# A helical minibinder on the phosphatase domain of PNKP

The starting design is a 76-residue minibinder that lays its first two helices against a polynucleotide kinase (PNKP) phosphatase domain-containing protein. All structures and outcomes described here are computed, and none is confirmed by experiment.

Target sequence: MDQATQAYIFCDLDGCLALNDHRGHLVPTGEARNDSEAWREYVMACRFDVLNYTIDSLIRGLAGAGYFIQIGTGRMEYARGVTAEWLLRHSVPFGNVMHRADDDYRPNALVKEAMLDTCIAQFGALPSMAIEDDPDTIAMYHRRGVNVLSVATRSSCLTI

Starting binder: MKLSKEMRIAQEKLIAQNLFQFVKASKEELAKSSSDDDAYEEVLRLAELAKKKLKRHGFNPSIIEDFEEKIKKLLQ

Here is the predicted structure of the unmutated complex.
Amino acid sequence: MDQATQAYIFCDLDGCLALNDHRGHLVPTGEARNDSEAWREYVMACRFDVLNYTIDSLIRGLAGAGYFIQIGTGRMEYARGVTAEWLLRHSVPFGNVMHRADDDYRPNALVKEAMLDTCIAQFGALPSMAIEDDPDTIAMYHRRGVNVLSVATRSSCLTI
Amino acid sequence: MKLSKEMRIAQEKLIAQNLFQFVKASKEELAKSSSDDDAYEEVLRLAELAKKKLKRHGFNPSIIEDFEEKIKKLLQ
């Protein structure tokens, strides 16, 4: 089938669509930082993340214009249920969600690049834009020729 | 960007298929970390939210019907 390529947006959750400042105190310390079970409480508290209304409004407008909204998150697969509930409860206009595998401990930028490669294989094109807050991931997008909307880590949504 | 009717239906099928897989994978993950009763209740709630998403966005009725049947089988 030689139809027009489906344009899509590659949107991050943590630090972009989902604001997670409230759970910073749950980050493991010392040797526990190397224990995946120690991170579970921190990750699962994402149920209570605050929706970034500006980013939600942006992707809602893009979805209304016909863009497929591809969410890619560094959250482990075990958070799939609480993430699904959160996205659905907030009526986020996502078309799909990709999670980091439970046993994938690579830095975020590498995980996101693998997800990008999967999306390129699926859609036959680069995303029209990525939405991201992590500097290393943003640098990866620039190397790959992907337009990036950079989200400030905390103040841009609150200082308008 | 405007989608043809055929492209819109194809997009809706893809989204509904992805949403079903998302619920299915979520069910499998919840079963590992919760009591059977708590996991089942949460999956039911998730499935209802998923059905609501498709209806709210005005998906083609046949696509919604297919999704609902798949969810029914998943929960049995």

Binder helix 1 runs from the target's Gly66 and Phe68, past Gly95 and Phe94, to Arg80. Helix 2 covers the target's Ala84, Glu85 and Leu88 and reaches the loop holding Ser91 and Val92. Mutations always refer to the binder, and each variant is made from, and compared with, the best design so far, called the working design.

## The two ends of helix 1

Predicted affinity after M1V and E29D stands above that of the starting design. Binder Met1 rests only on target Ala7, whereas Val1 also meets Tyr67 and forms a backbone hydrogen bond with Ala65. At the far end of the helix, binder Glu29 lies against target Glu77 and Tyr78, near the like charge of Asp102; the shorter Asp29 instead forms a salt bridge with Arg80. Either change could explain the gain, and both enter the working design.

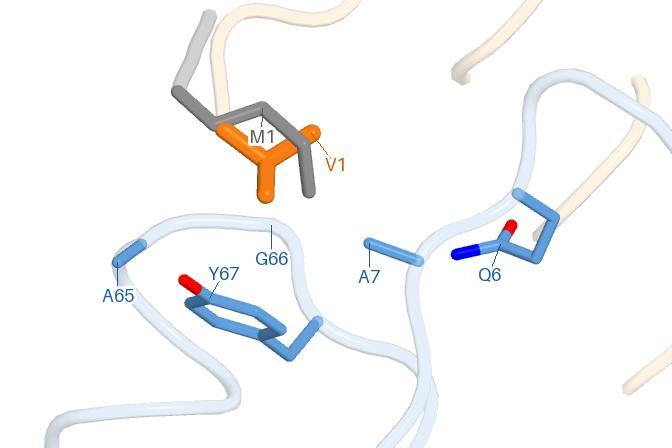
M1V beside target Ala7, Ala65 and Tyr67, with the old side chain gray, the new one orange and target residues blue. Dashes in these pictures mark polar contacts in a single prediction; only those that persist from model to model count as bonds in the text.

## The surface around target Ala84 and Phe94

Within the binder, the combination of R8H, F22R, E42D and R56F sharply decreases predicted affinity. No reliable pose emerges, so only the old contacts can guide an explanation. Binder Arg8 and Glu42 merely graze the target, while Arg56 donates a hydrogen bond to target Ser91 that phenylalanine cannot supply. F22R puts a charge on the nonpolar patch of target Ala84, Phe94 and Val97, making it a plausible but unproven cause.

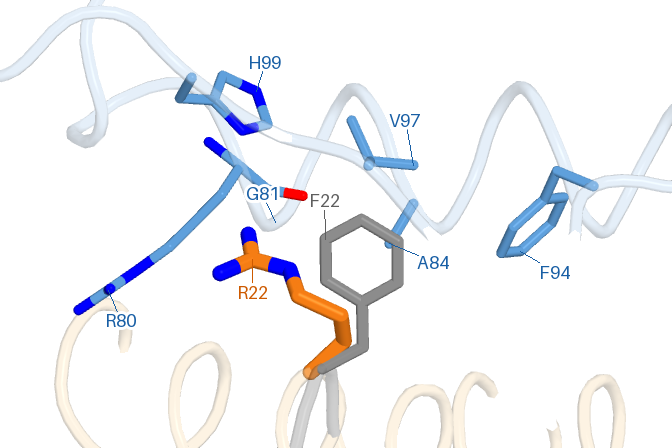
F22R, laid onto the earlier design's pose, near target Arg80, Ala84, Phe94 and Val97.

Carrying A10E, L19P, R45Q and L46A, the binder is expected to attach far less firmly, and its placement becomes uncertain. In the working design, Ala10 touches target Met1, Leu19 rests on Phe94, Arg45 pairs with Glu85, and Leu46 covers Ala84 and Glu85. Proline tends to break a helix, glutamine cannot form the salt bridge, and alanine offers less packing surface, so several causes are possible.

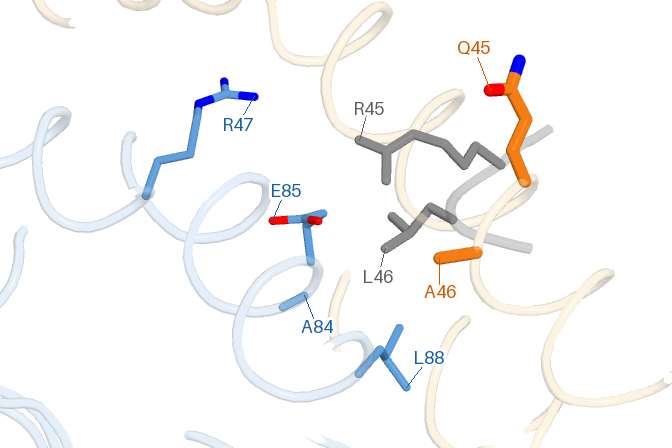
L46A and R45Q near target Ala84, Glu85 and Leu88.

With L3I, I15L, F22V and A25N in place, the modelled binder falls far short of the working design, again without a dependable pose. The original residues all touch the target: Leu3 at Gly66, Ile15 at Phe68 and Gly95, Phe22 at the Phe94 patch, and Ala25 at Arg80. Altered branching may spoil the fit, and asparagine suits a helix less well than alanine, but the effects cannot be separated.

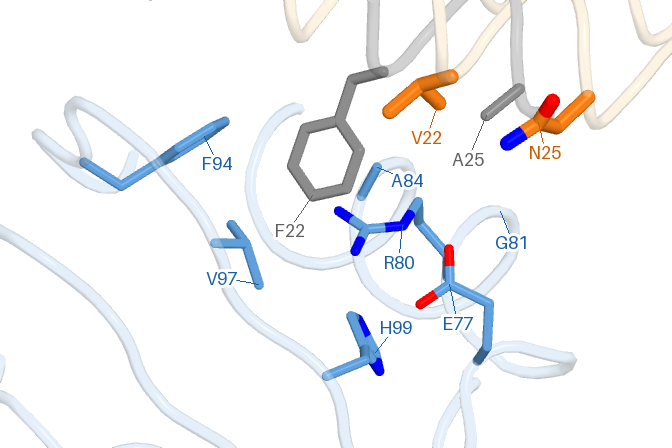
F22V and A25N near target Arg80, Ala84, Phe94 and Val97.

## The target loops around Val92 and Gly66

Computed affinity after K53Q stands above that of the working design. On helix 2, Lys53 lies against target Leu88 and Phe94 and hydrogen-bonds to the backbone of Val92 and Phe94. Gln53 keeps the Leu88 contact and the Val92 bond, and trades Phe94 for Ser91. Binder His57 gains a bond to the Ser91 backbone and Phe22 reaches target Asn96, although Asp29 packs less closely on Arg80. A neutral amide may suit this partly nonpolar site because it can bond to the backbone without burying a charge. K53Q is carried forward.

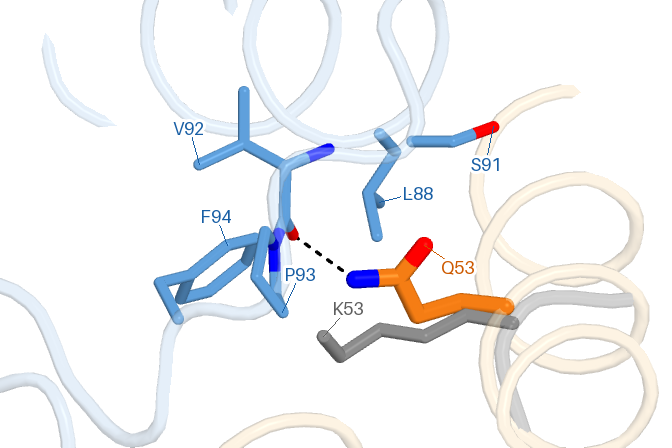
K53Q beside target Leu88, Ser91, Val92 and Phe94.

Together, Q11R and I63V decrease the binder's predicted affinity. On helix 1, Gln11 hydrogen-bonds to target Gln6 and the Gly66 backbone; Arg11 keeps the latter bond and adds one to the Ala63 backbone, but only leans on Gln6. Binder Val1 loses its hold on target Ala65 and Tyr67, and Phe22 leaves Asn96. The longer arginine may disturb the binder's N-terminus, though an indirect effect of Val63, away from the target in helix 3, is also possible.

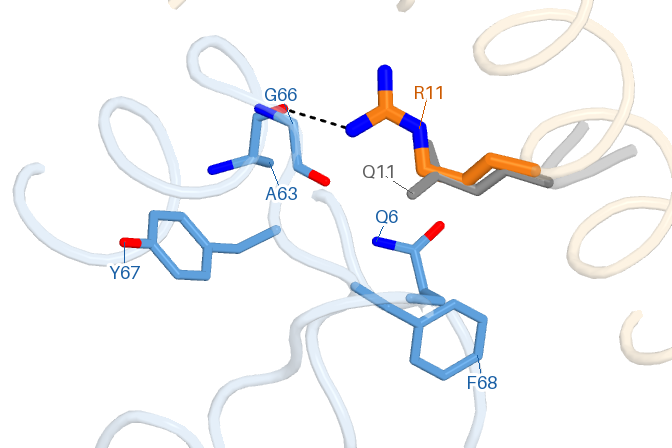
Q11R near target Gln6, Ala63 and Gly66.

Carrying N18Q alone, the binder is predicted to attach much less firmly. Asn18, midway along helix 1, hydrogen-bonds to the backbone of target Gly95 and sits against Asn96. Glutamine offers the same amide on a side chain one methylene longer, yet no credible pose is found. The site therefore seems to require an exact reach as well as the appropriate chemical group.

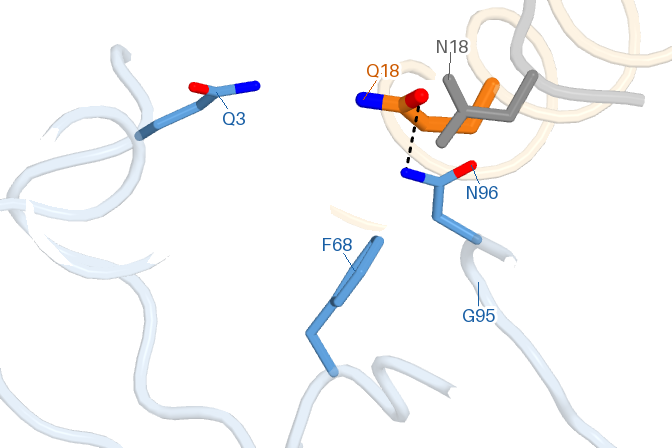
N18Q beside target Gly95 and Asn96.

With Q11R, F22E, D29E and Q53K in place, the modelled binder underperforms the working design. Arg11 touches target Gln6 and Gly66 without the hydrogen bonds of Gln11. Glu22 leaves Phe94 and Val97 for Ala84 and a salt bridge with Arg80, while Glu29 loses its own bridge to that arginine. Lys53 shifts from Leu88 and the Val92 backbone to Pro93 and the Phe94 backbone, and binder His57 lets go of the same loop. The new ion pair apparently does not repay these losses, which include reversal of the helpful K53Q.

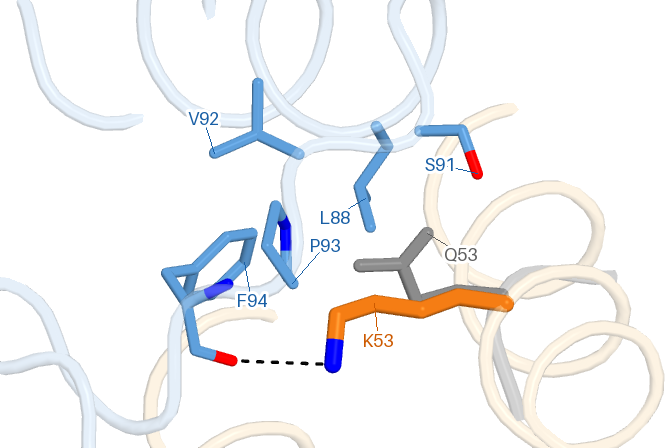
Q53K near target Leu88, Val92, Pro93 and Phe94.

## Helix 1 along target Phe68, and the periphery

Predicted affinity after Q11Y and L14F stands far below that of the working design. Aromatic rings replace both Gln11, with its bonds to target Gln6 and Gly66, and Leu14, which rests on Phe68. The pose cannot be established, but crowding by rigid side chains on neighboring helical turns is a reasonable inference.

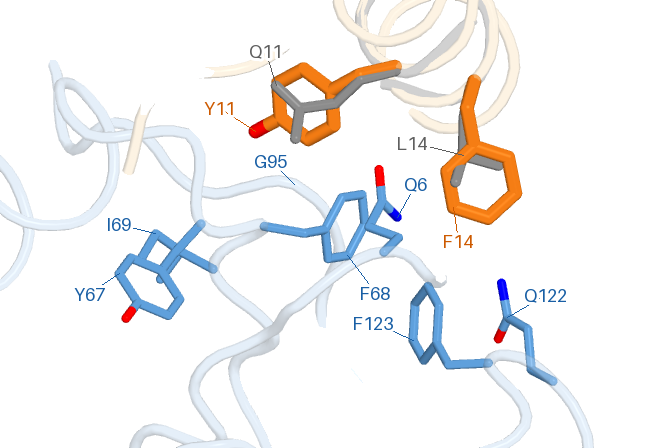
Q11Y and L14F, laid onto the earlier design's pose, near target Gln6, Tyr67 and Phe68.

The set M7E, Q11R, L19F and F22I increases the binder's predicted affinity. Glu7 meets target Thr5, where Met7 has no lasting contact by this stage. Arg11 gives up Gln6 but bonds to the Gly66 backbone and lies along Phe68. Phe19 covers Leu88 and Phe94 as leucine does, while the smaller Ile22 retains only Phe94. Binder Asn18 gains a hydrogen bond to target Asn96, although Leu3 leaves Gly66 and His57 loses its Ser91 bond.

Enlarging position 19 while shrinking position 22 may improve the fit around target Phe94, but no mutation can take individual credit. Q11R also appears in two variants with lower predicted affinity, so its value may depend on its neighbors. All four mutations join the working design.

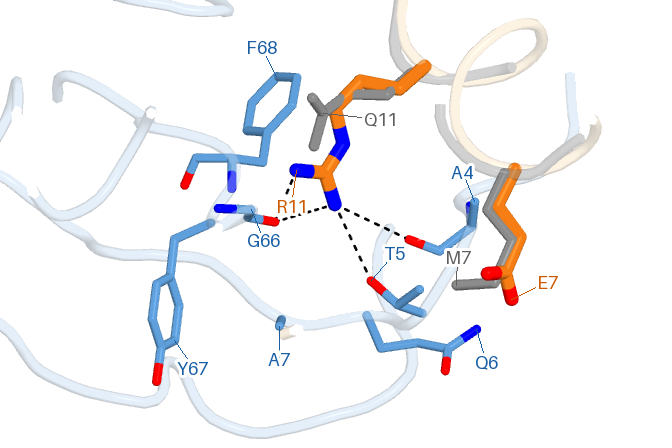
Q11R and M7E near target Thr5, Gly66 and Phe68.

Carrying L14Q, the binder is expected to attach about as firmly as before. Gln14 loses the contact that leucine makes with target Phe68, and binder Asn18 loses its bond to Asn96. Both seem dispensable here, perhaps because Arg11 and Ile15 also cover Phe68. The working design keeps Leu14.

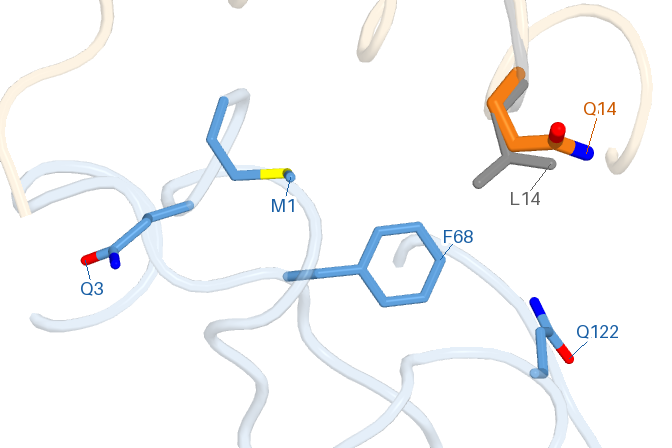
L14Q near target Gln3, Phe68 and Gln122.

With V1M, I22T, S34L and R56K in place, the modelled binder falls well behind the working design. Met1 lacks valine's contacts with target Ala65 and Tyr67, and the polar Thr22 leaves Phe94 for Arg80. Lys56 preserves the Ser91 bond, and position 34 stays clear of the target. Binder Leu49 gains a contact with Glu85, but Arg11 leaves Phe68, Asn18 loses its Asn96 bond and Ala25 leaves Arg80. The pattern suggests a loosening along helix 1.

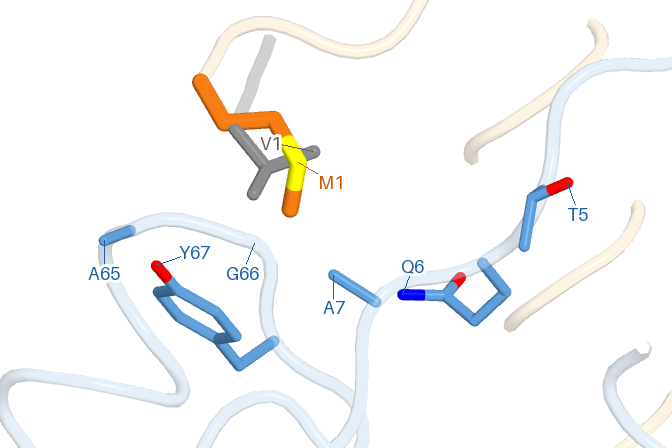
V1M beside target Ala7, Ala65, Gly66 and Tyr67.

Computed affinity after I71V is roughly level with that of the working design. Neither side chain at this helix 3 position steadily touches the target, and the loss of a methyl group seems tolerated. The mutation is not retained.

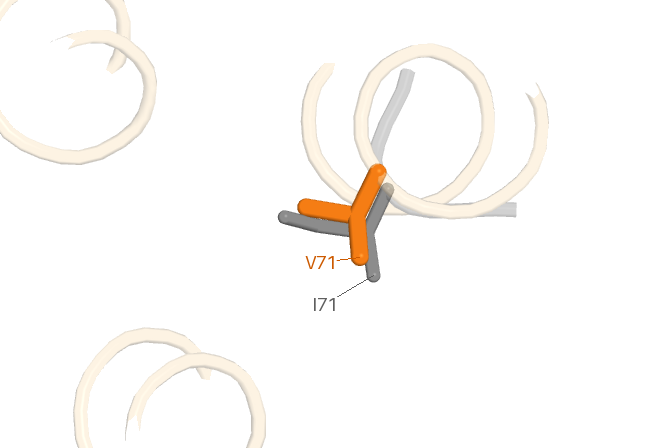
I71V, with no target residue close enough to be drawn.

Within the binder, the D36P change greatly decreases predicted affinity. Neither aspartate nor proline engages the target, so the contacts do not explain the result. Position 36 lies at the start of helix 2, where proline might change how that helix is set against helix 1.

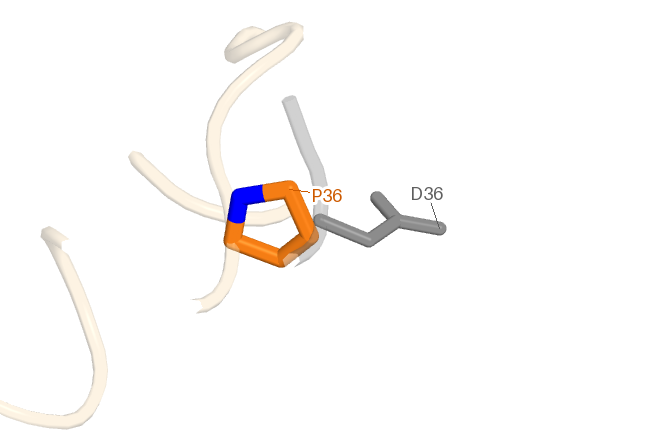
D36P, with the old binder laid onto the new pose and no target residue close enough to be drawn.

## Target Leu88 and the rim of the site

Carrying R11L and L49R, the binder is predicted to attach far less firmly and has no well-defined pose. Leucine cannot reproduce the side-chain bond from Arg11 to the target's Gly66 backbone. On helix 2, arginine brings a charge to where Leu49 meets the nonpolar target Leu88. Either mismatch could be responsible.

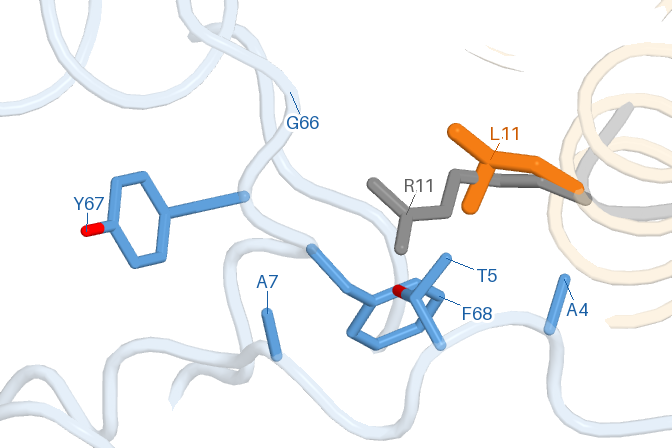
R11L, laid onto the earlier design's pose, near target Gly66, Tyr67 and Phe68.

With D29E and R56K in place, the modelled binder roughly matches the working design. Glu29 abandons the salt bridge with target Arg80 for Tyr78, near the like charge of Asp102, while Lys56 holds Ser91 as arginine does. Binder Ile22 and His57 slip off target Phe94 and Pro93, respectively. The Arg80 bridge thus seems inessential, hinting that Val1 may matter more in the first variant. Neither mutation is kept.

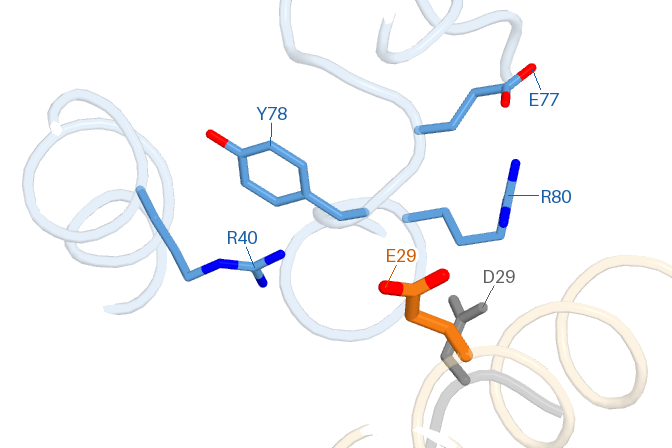
D29E near target Glu77, Tyr78 and Arg80.

Predicted affinity after A50L stands far below that of the working design. Ala50 on helix 2 only brushes target Leu88. Leucine presses against it, but the binder shifts: Val1 leaves target Ala7, and Arg11 loses both Gly66 and Phe68. The larger side chain probably acts as a wedge, gaining a local contact at the expense of distant ones.

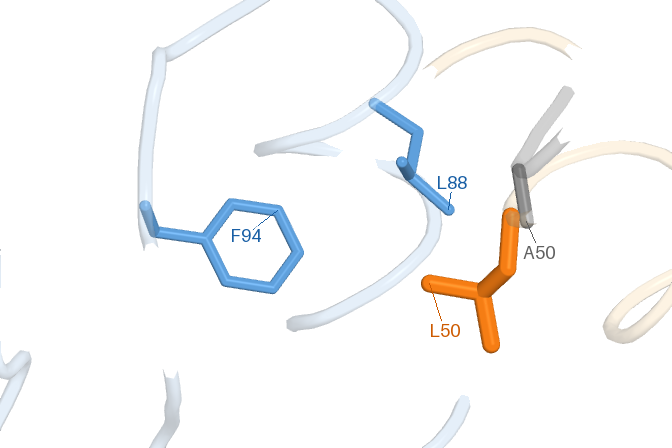
A50L beside target Leu88 and Phe94.

The pair S4T and K55E leaves the binder's predicted affinity essentially unchanged. Neither position 4, in the N-terminal loop, nor position 55, on helix 2, makes lasting contact with the target before or after, which may explain why even a charge reversal is tolerated. Both are left out.

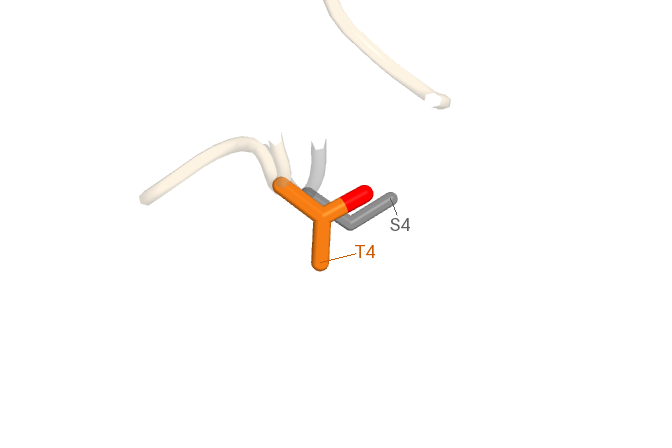
S4T, with no target residue close enough to be drawn.

## The interface as a whole

The best design overall carries M1V, M7E, Q11R, L19F, F22I, E29D and K53Q. Its interface is modelled with confidence, and its predicted affinity is far above that of the starting design.

Final binder: VKLSKEERIAREKLIAQNFFQIVKASKEDLAKSSSDDDAYEEVLRLAELAKKQLKRHGFNPSIIEDFEEKIKKLLQ

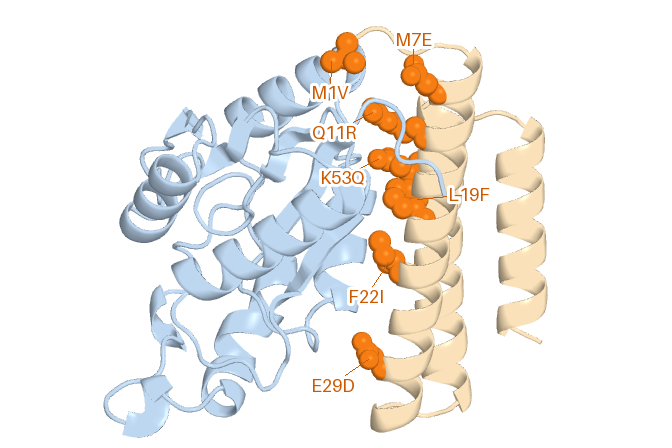
The final complex, with the target pale blue, the binder pale orange and side chains that differ from the start shown as orange spheres.

The predictions favor a hydrophobic center, with binder Ile15, Phe19, Ile22, Leu46 and Leu49 covering target Phe68, Ala84, Leu88 and Phe94, and a small alanine at position 50. Around it they favor groups that hydrogen-bond to the target's backbone: Asn18 to Gly95, Gln53 to Val92, Arg11 or Gln11 to Gly66, and the main chain of Val1 to Ala65. Binder Arg45 complements target Glu85, and position 56 reaches Ser91 with either arginine or lysine. Positions 14 and 29 appear more forgiving.

The clearest things to avoid, each tested alone, are a longer amide at position 18, leucine's bulk at position 50 and proline at position 36. Combined mutations also argue, less directly, against charged or polar residues at positions 22 and 49 and against paired aromatic rings at positions 11 and 14.